A minibinder against a putative pyridoxamine 5'-phosphate oxidase domain

The target is a protein from Nocardioidaceae with a putative pyridoxamine 5'-phosphate oxidase domain, and the binder has 72 residues.

Target sequence: MTAALVAESARRSRVCWLSYAYDEAGDRVRVEGRLVWHLWHEDALVVLSCPGPAEQVLPGIDRTGRVEVTMRSKDTKGRLLTWTGMVEVVEVGTASWSGHVEALLGVRLNLPDVDAAREDWAEHGIIVRIRPLPAPVG

Starting binder: QNYAFLYGIDGEEEVYLLFLNFQARVEYLKRKSKDPKKEIKAAVKDFRKKLKKFKLTKEEKKLLEKAIKAVV

The predicted pose of the binder on its target:
Amino acid sequence: MTAALVAESARRSRVCWLSYAYDEAGDRVRVEGRLVWHLWHEDALVVLSCPGPAEQVLPGIDRTGRVEVTMRSKDTKGRLLTWTGMVEVVEVGTASWSGHVEALLGVRLNLPDVDAAREDWAEHGIIVRIRPLPAPVG
Amino acid sequence: QNYAFLYGIDGEEEVYLLFLNFQARVEYLKRKSKDPKKEIKAAVKDFRKKLKKFKLTKEEKKLLEKAIKAVV
């Protein structure tokens, strides 16, 4: 699994499946194969979680350190590609947050009110960057 | 496994995006609607209508119906 294959597959697709686990009230909760929309941005998979009416809610995504990503790769004729990434939460109120919001808005074609979305994401949203871990080389 | 039931769609990304919009709508209705059963039924009907413009196989239609049941 090469970093170039991961980046190209993520850049050329808009959806993937996420699998991860997080702790909730003393229990280990698993999310298995959750289909999400994403953006490949600055060498990471960027995903928004927000309870708004047109958005996806990813429980515990801000409390997991790692996620398995499965996507279809056009470079492997649509075969599934699974890779592990490290999760980093983007902090609201920073330049990084603003840059990620604008990048995400740039690919969200049918939002009826971009300003309302920007405000809603800042108040209720979570943006994560999922960076691929290097494959073992041996 | 959860992601196995959608692999059977011939990789057409617009179908996946339609499903994501449908899923988001249903999840929102479960949280906010005063009449979620009625509004979810309407959302399912709308999703099925939008799927008609795609040339889906019998197996792909079965997978999408399974996905609808999993969401609602």

The site lies across target strands bearing V15, W17, E32 to W37, T70, R72 and L80, bordered by loops at S13 to R14 and P51 to V57. The binder meets it with its N-terminal segment and first two helices. All structures and binding effects here are computed, not measured, and may be mistaken. Each design modifies the reference, meaning the best binder so far, and is compared with it.

1. Y3N+A4K changes the binder's N-terminal loop and the start of helix 1, where Y3 grazes target W17 and G33 and A4 has no lasting partner. The design is predicted to bind much more tightly and becomes the reference. K4 forms a salt bridge with target E32, while the backbones of binder N3 and Q1 hydrogen-bond to that residue's backbone. Anchoring the terminus along the strand probably explains the gain, though neither substitution can be credited alone.

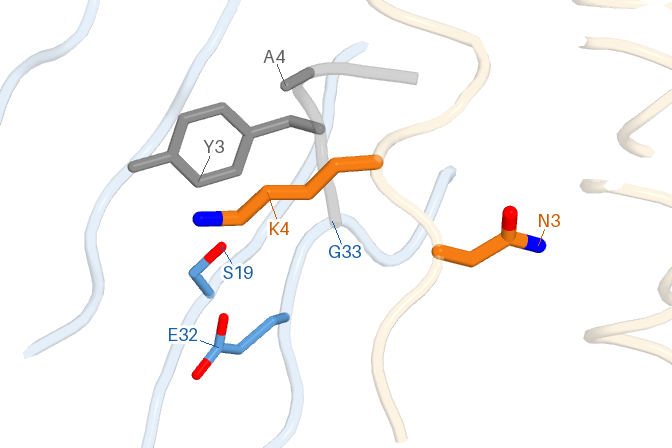
Y3N+A4K near target S19, E32 and G33, with the old binder laid onto the new pose, old side chains gray, new ones orange and target residues blue. Throughout, dashed lines are the polar contacts of just the one model drawn; the discussion ignores those that don't recur across predictions.

2. F19Y+E27Q alters helix 2, where F19 rests on target L35 and E27 forms a salt bridge with target R34. Computed binding goes down sharply, and the reference stays. Y19 only brushes L35, and Q27 only brushes R34 and V57. Neutralizing the arginine's partner is a plausible cause, but the weakened hydrophobic contact may share the blame.

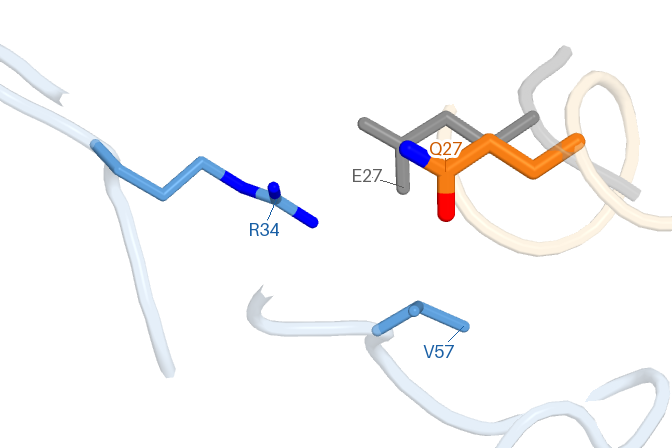
E27Q beside target R34 and V57.

3. Y16L replaces a helix 2 tyrosine that lies against target V15, W17 and R72 and hydrogen-bonds to the arginine. The substitution is predicted to be advantageous and is carried forward. Leucine keeps V15 and W17 and gives up R72, while binder N3 shifts from target E32 to hydrogen-bond with W17, G33 and L35. A compact aliphatic side chain seems to suit this hydrophobic patch better, perhaps by letting the terminus settle alongside.

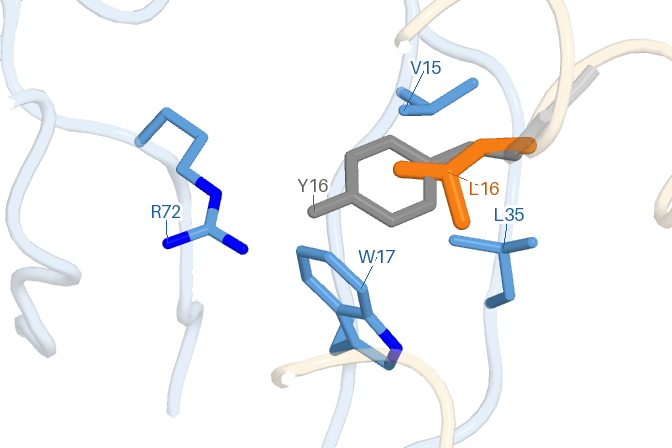
Y16L among target V15, W17, L35 and R72.

4. E13L swaps out a helix 2 glutamate that contacts target S13, R14 and V15, engaging R14 through a salt bridge and a hydrogen bond to its backbone. The design is predicted to bind much more weakly and is set aside. The model cannot place the binder reliably, so there are no new contacts to read. Leucine can make neither polar interaction, which suggests that they help position the helix.

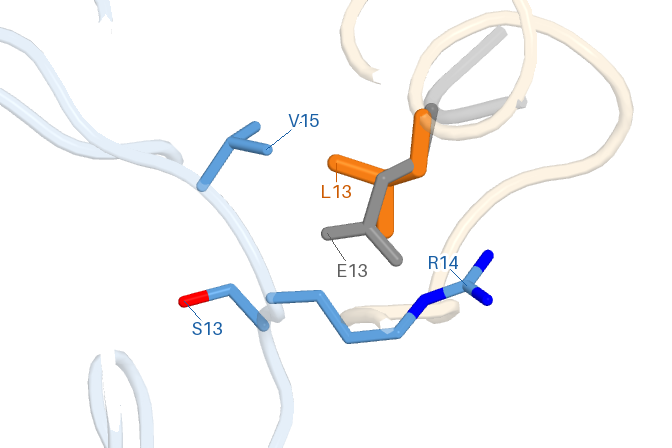
E13L near target S13, R14 and V15, with the variant laid onto the earlier design's pose.

5. I9Q falls in the loop between helices 1 and 2, where the I9 backbone hydrogen-bonds to target R72. It is predicted to be severely damaging and is dropped. Again no trustworthy binding arrangement emerges. Glutamine could offer the same backbone bond, so the contacts do not explain this; isoleucine may be supporting the loop's shape.

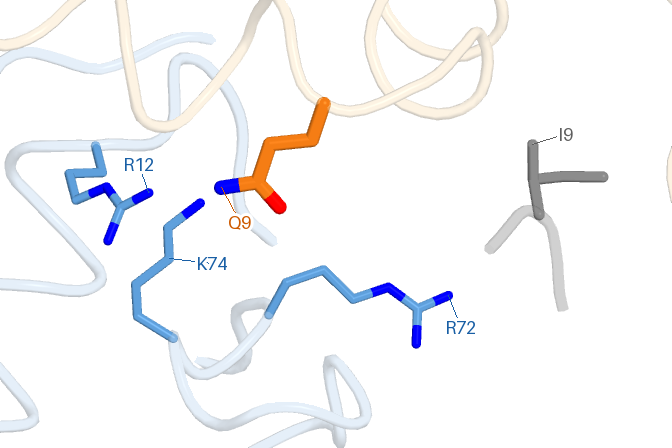
I9Q near target R12, R72 and K74, with the variant laid onto the earlier design's pose.

6. L6I+R31Y combines a change in helix 1, where L6 touches target W17, with one in helix 2, where R31 lies against target P51 and hydrogen-bonds to its backbone. Computed binding goes down steeply, leaving the reference in place. I6 still reaches W17, but Y31 finds no stable partner. The terminus also loosens, with binder K4 losing target E32 and N3 losing its backbone bond to G33. Either substitution could be responsible.

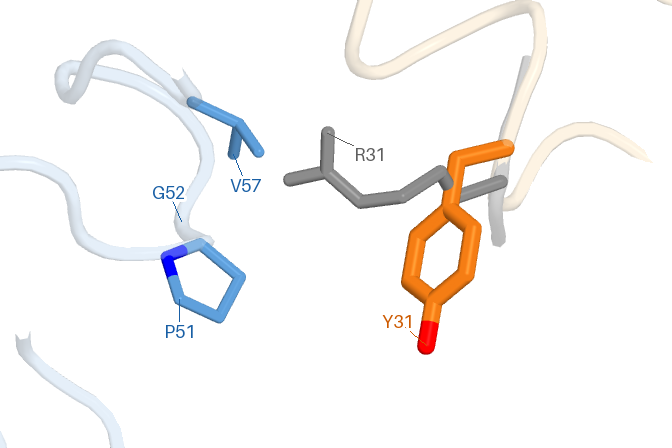
R31Y beside target P51, G52 and V57.

7. Y7W enlarges a helix 1 aromatic that sits against target W17, T70 and L80 and hydrogen-bonds to R72 through its backbone. This design is predicted to bind far more weakly and is not kept. Tryptophan retains all those contacts, although binder L6 comes off W17. That seems little for so large an effect, and the indole may simply fit the space less well.

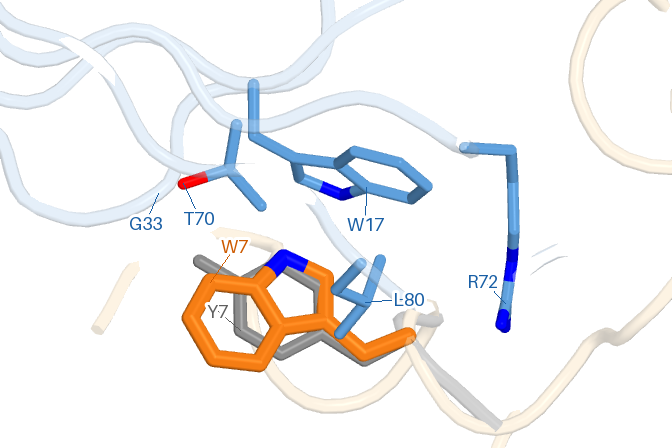
Y7W among target W17, G33, T70, R72 and L80.

8. E14L replaces the other helix 2 glutamate that forms a salt bridge with target R14. The substitution is predicted to be strongly damaging, so the glutamate stays. Leucine makes no persistent contact, and the effect spreads: binder E13 loses its salt bridge to R14, L17 no longer touches R14, and I9 loses its bond to R72. E14 may hold the flexible arginine where its neighbors can use it.

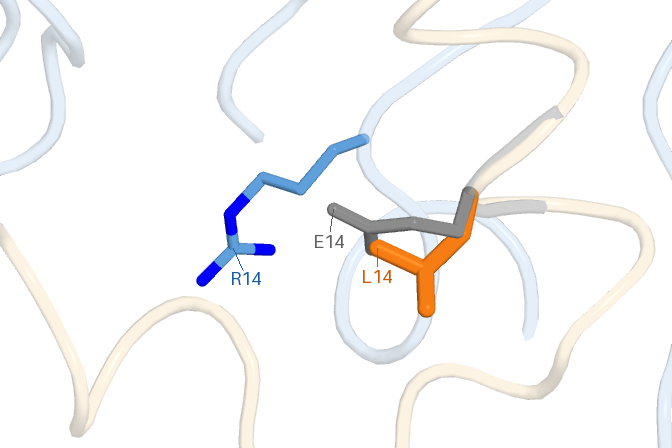
E14L beside target R14.

9. E13F+L17A+L20Y reworks the binding face of helix 2. In the reference, E13 engages target S13 to V15, L17 covers R14 and V15, and L20 lies across L35, V36 and W37. Computed binding goes down a long way, and the design is discarded. The pose shifts, with F13 touching only R14, A17 out of contact, and Y20 meeting W37 and hydrogen-bonding to Q56. That new bond apparently cannot repay the lost polar contacts and hydrophobic coverage.

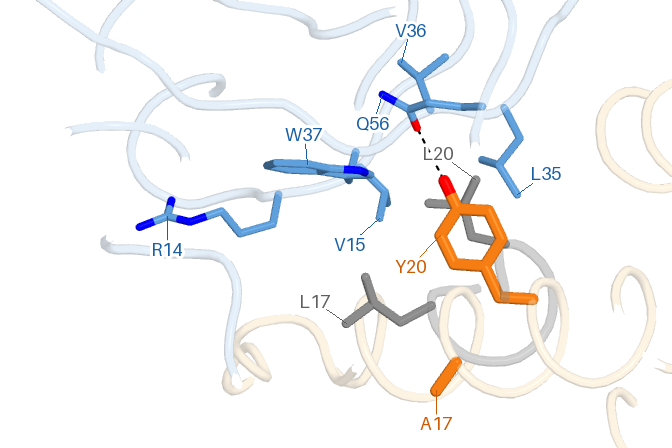
L20Y and L17A near target R14, V15, L35, V36, W37 and Q56.

10. N3F+L16Y+L17M changes N3, which hydrogen-bonds to target W17, G33 and L35, together with the leucines covering V15 and W17 (L16) and R14 and V15 (L17). It is predicted to bind more weakly, and the reference stands. F3 only skims W17 and G33, Y16 keeps the leucine's partners, and M17 retains just V15. The result agrees with design 3 in favoring leucine at 16, although the other substitutions may contribute.

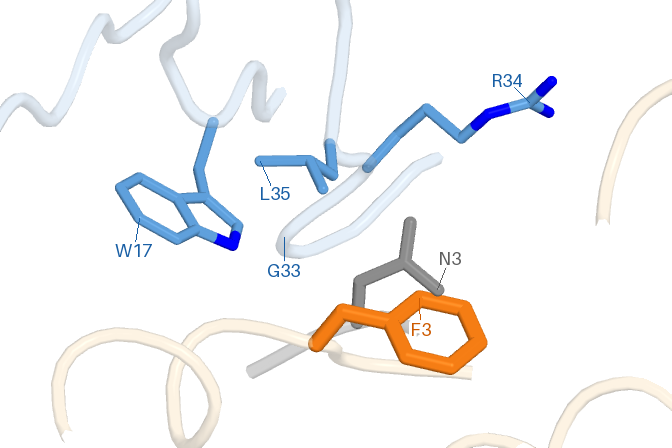
N3F beside target W17, G33, R34 and L35.

11. N3F+D10K+L20I pairs the same change at N3 with substitutions at loop residue D10, salt-bridged to target R72, and at L20, which covers target L35 to W37. Computed binding goes up, making this the new reference. Here F3 keeps the backbone bonds to W17 and G33, K10 scarcely reaches R72, and I20 adds V15 to the leucine's contacts. Fuller coverage by the branched isoleucine is an attractive explanation, though it is not isolated. The gain comes despite losing both the D10 salt bridge and the one from binder E13 to target R14.

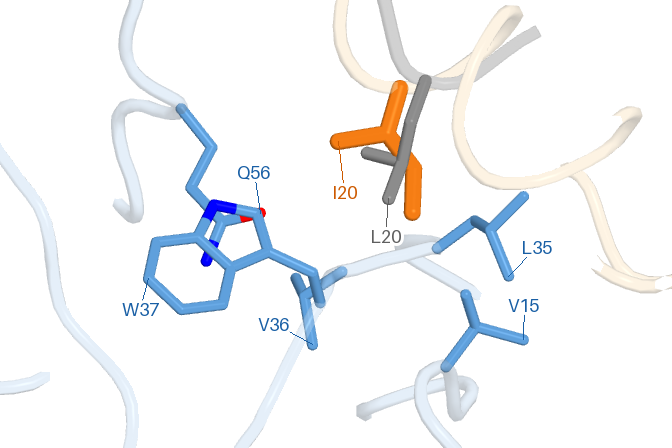
L20I among target V15, L35, V36, W37 and Q56.

12. K10F+R25P changes two peripheral residues, K10 just touching target R72 and R25, in helix 2, just touching P53. The pair is predicted to be highly damaging and is left behind. F10 and P25 remain marginal to the interface, and binder Y7 loses its backbone bond to R72. Proline lacks the amide hydrogen a helix needs, so distortion of helix 2 is a likely contributor.

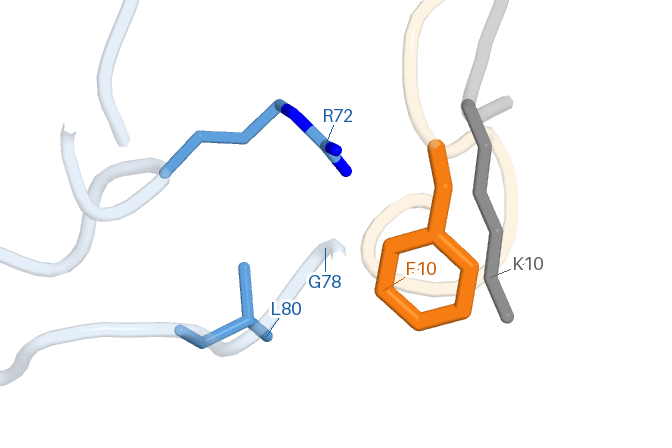
K10F near target R72, G78 and L80.

13. K4I+Y7I+E13F replaces the K4 salt bridge to target E32, the Y7 ring against W17, T70 and L80, and the E13 carboxylate bonded to the R14 backbone. The design is predicted to bind much more weakly, so none is adopted. I4 moves to W17 and F13 spreads over S13 to V15 and R72, but I7 falls out of contact. Added hydrophobic surface seems a poor exchange for the tyrosine's fit and the glutamate's hydrogen bond.

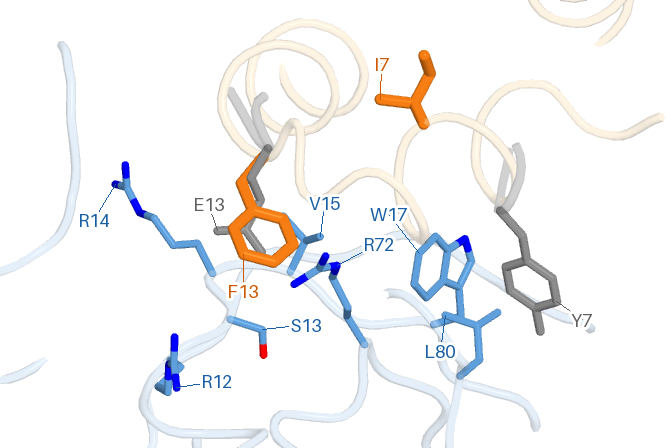
E13F and Y7I near target R12 to V15, W17, R72 and L80.

14. N2F+F3L alters the N-terminal loop, where N2 leans on target E32 and the F3 backbone bonds to W17 and G33. Computed binding goes down, and the reference is unchanged. F2 still lies against E32, but L3 makes only glancing contacts and the backbone bonds are gone. Their loss probably accounts for the decline, whichever substitution causes it.

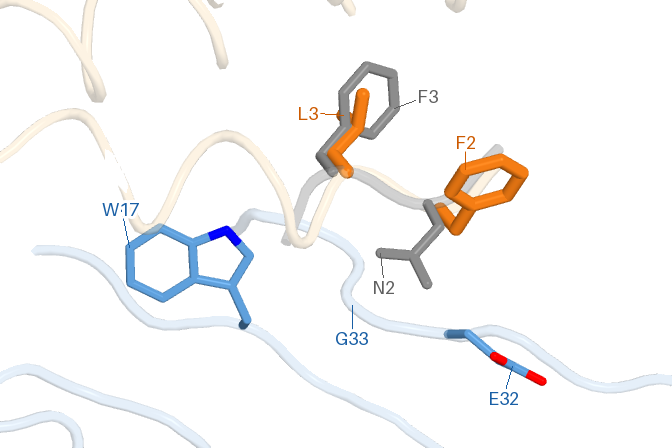
F3L and N2F beside target W17, E32 and G33.

15. E13L is now made on the current reference, in which the glutamate contacts target S13 to V15 and bonds to the R14 backbone without a salt bridge. It is predicted to be damaging, though less so than in design 4, and is not retained. Leucine touches R14 and V15 but loses S13 and the hydrogen bond. This suggests the glutamate matters for more than charge pairing.

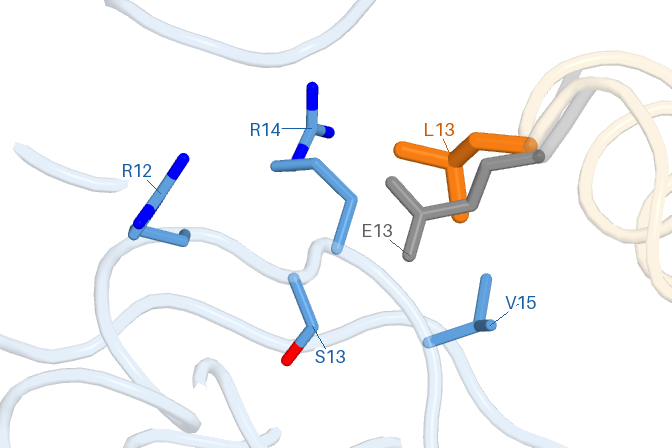
E13L beside target R12, S13, R14 and V15.

16. Q1S+F3N+N21E changes F3, with its backbone bonds to target W17 and G33, along with Q1, which grazes E32, and helix 2 residue N21, which grazes A54 and R108. The combination is predicted to be tolerated, with essentially no change, so the reference stays. N3 keeps those bonds and adds one to the L35 backbone, S1 remains peripheral, and E21 has no regular partner. Position 3 apparently need not be aromatic.

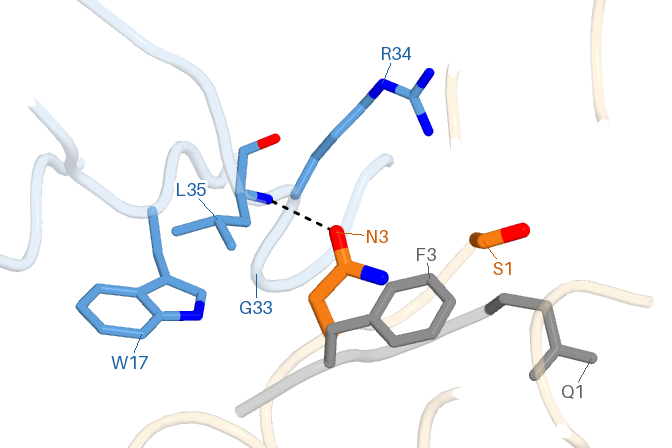
F3N and Q1S near target W17, G33, R34 and L35.

17. Q1E+F3L+K4E revisits the terminus, where Q1 brushes target E32, F3 bonds to W17 and G33, and K4 touches G33 and forms a salt bridge with E32. Computed binding is about level, and the reference is retained. E1 stays marginal, E4 turns to T70 and L80, and L3 keeps the backbone bonds while touching L35. Since leucine lost those bonds in design 14, their survival seems to matter more than the side chain. The K4 salt bridge also looks replaceable here.

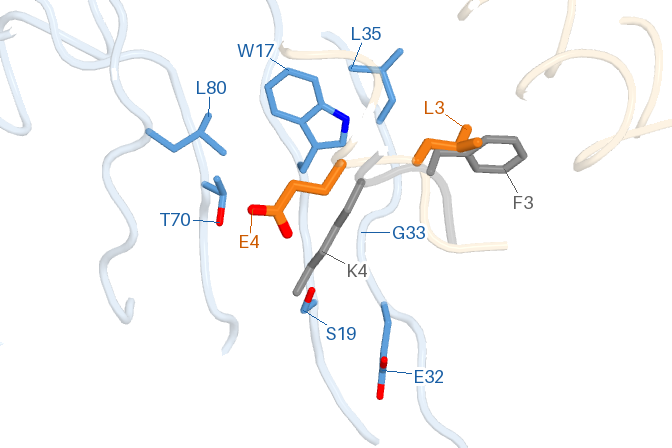
F3L and K4E among target W17, S19, E32, G33, L35, T70 and L80.

18. R31Q shortens and neutralizes the helix 2 arginine that rests on target P51 and bonds to its backbone. It is predicted to be tolerated but brings no gain, so arginine remains. Glutamine makes no sustained contact, implying that this edge interaction contributes little. The drop in design 6 therefore more likely reflects L6I or the tyrosine itself than the missing arginine.

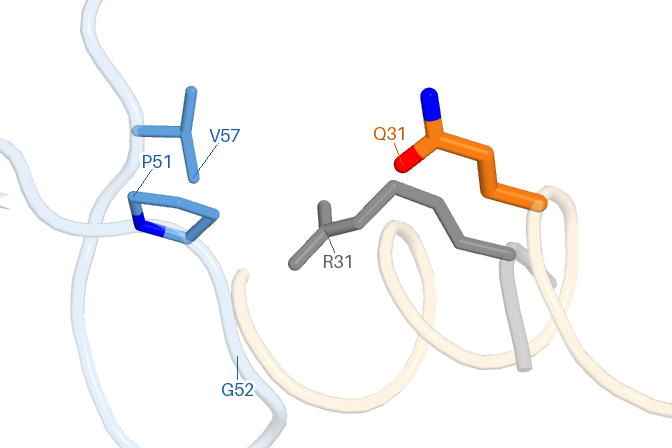
R31Q beside target P51, G52 and V57.

The best binder overall is design 11, which differs from the start by Y3F+A4K+D10K+Y16L+L20I. It is predicted to bind much more tightly than the starting design, with a confidently modelled interface.

Final binder: QNFKFLYGIKGEEEVLLLFINFQARVEYLKRKSKDPKKEIKAAVKDFRKKLKKFKLTKEEKKLLEKAIKAVV

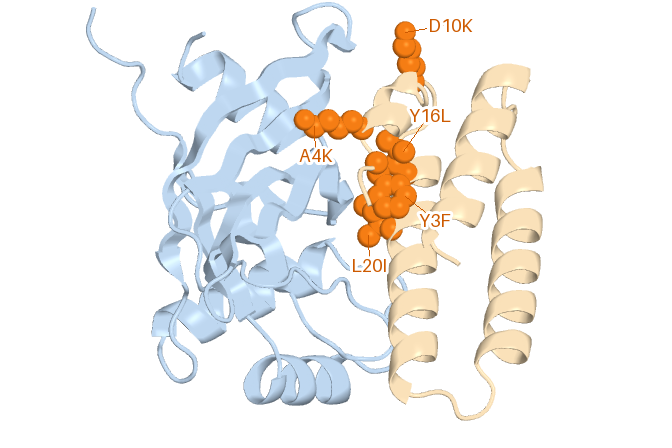
The final complex, with the target pale blue, the binder pale orange and side chains that differ from the start as orange spheres.

The predictions favor a binder that covers the target's V15, W17 and L35 to W37 patch with aliphatic side chains: leucine at 16 and, on less direct evidence, leucine at 17 and isoleucine at 20. They favor tyrosine at 7 against target W17, T70 and L80, and isoleucine at 9 in the following loop. Glutamates at binder positions 13 and 14 suit target R14, and glutamate at 27 probably suits R34. The N-terminus is best served by backbone hydrogen bonds from position 3 to target W17 and G33, which phenylalanine, asparagine and leucine can each support in a suitable context. Binder positions 1, 4, 21 and 31 appear to allow some freedom. The changes to avoid are hydrophobic replacements for the glutamates facing R14, a larger ring at 7, tyrosine at 16 and, probably, proline within helix 2.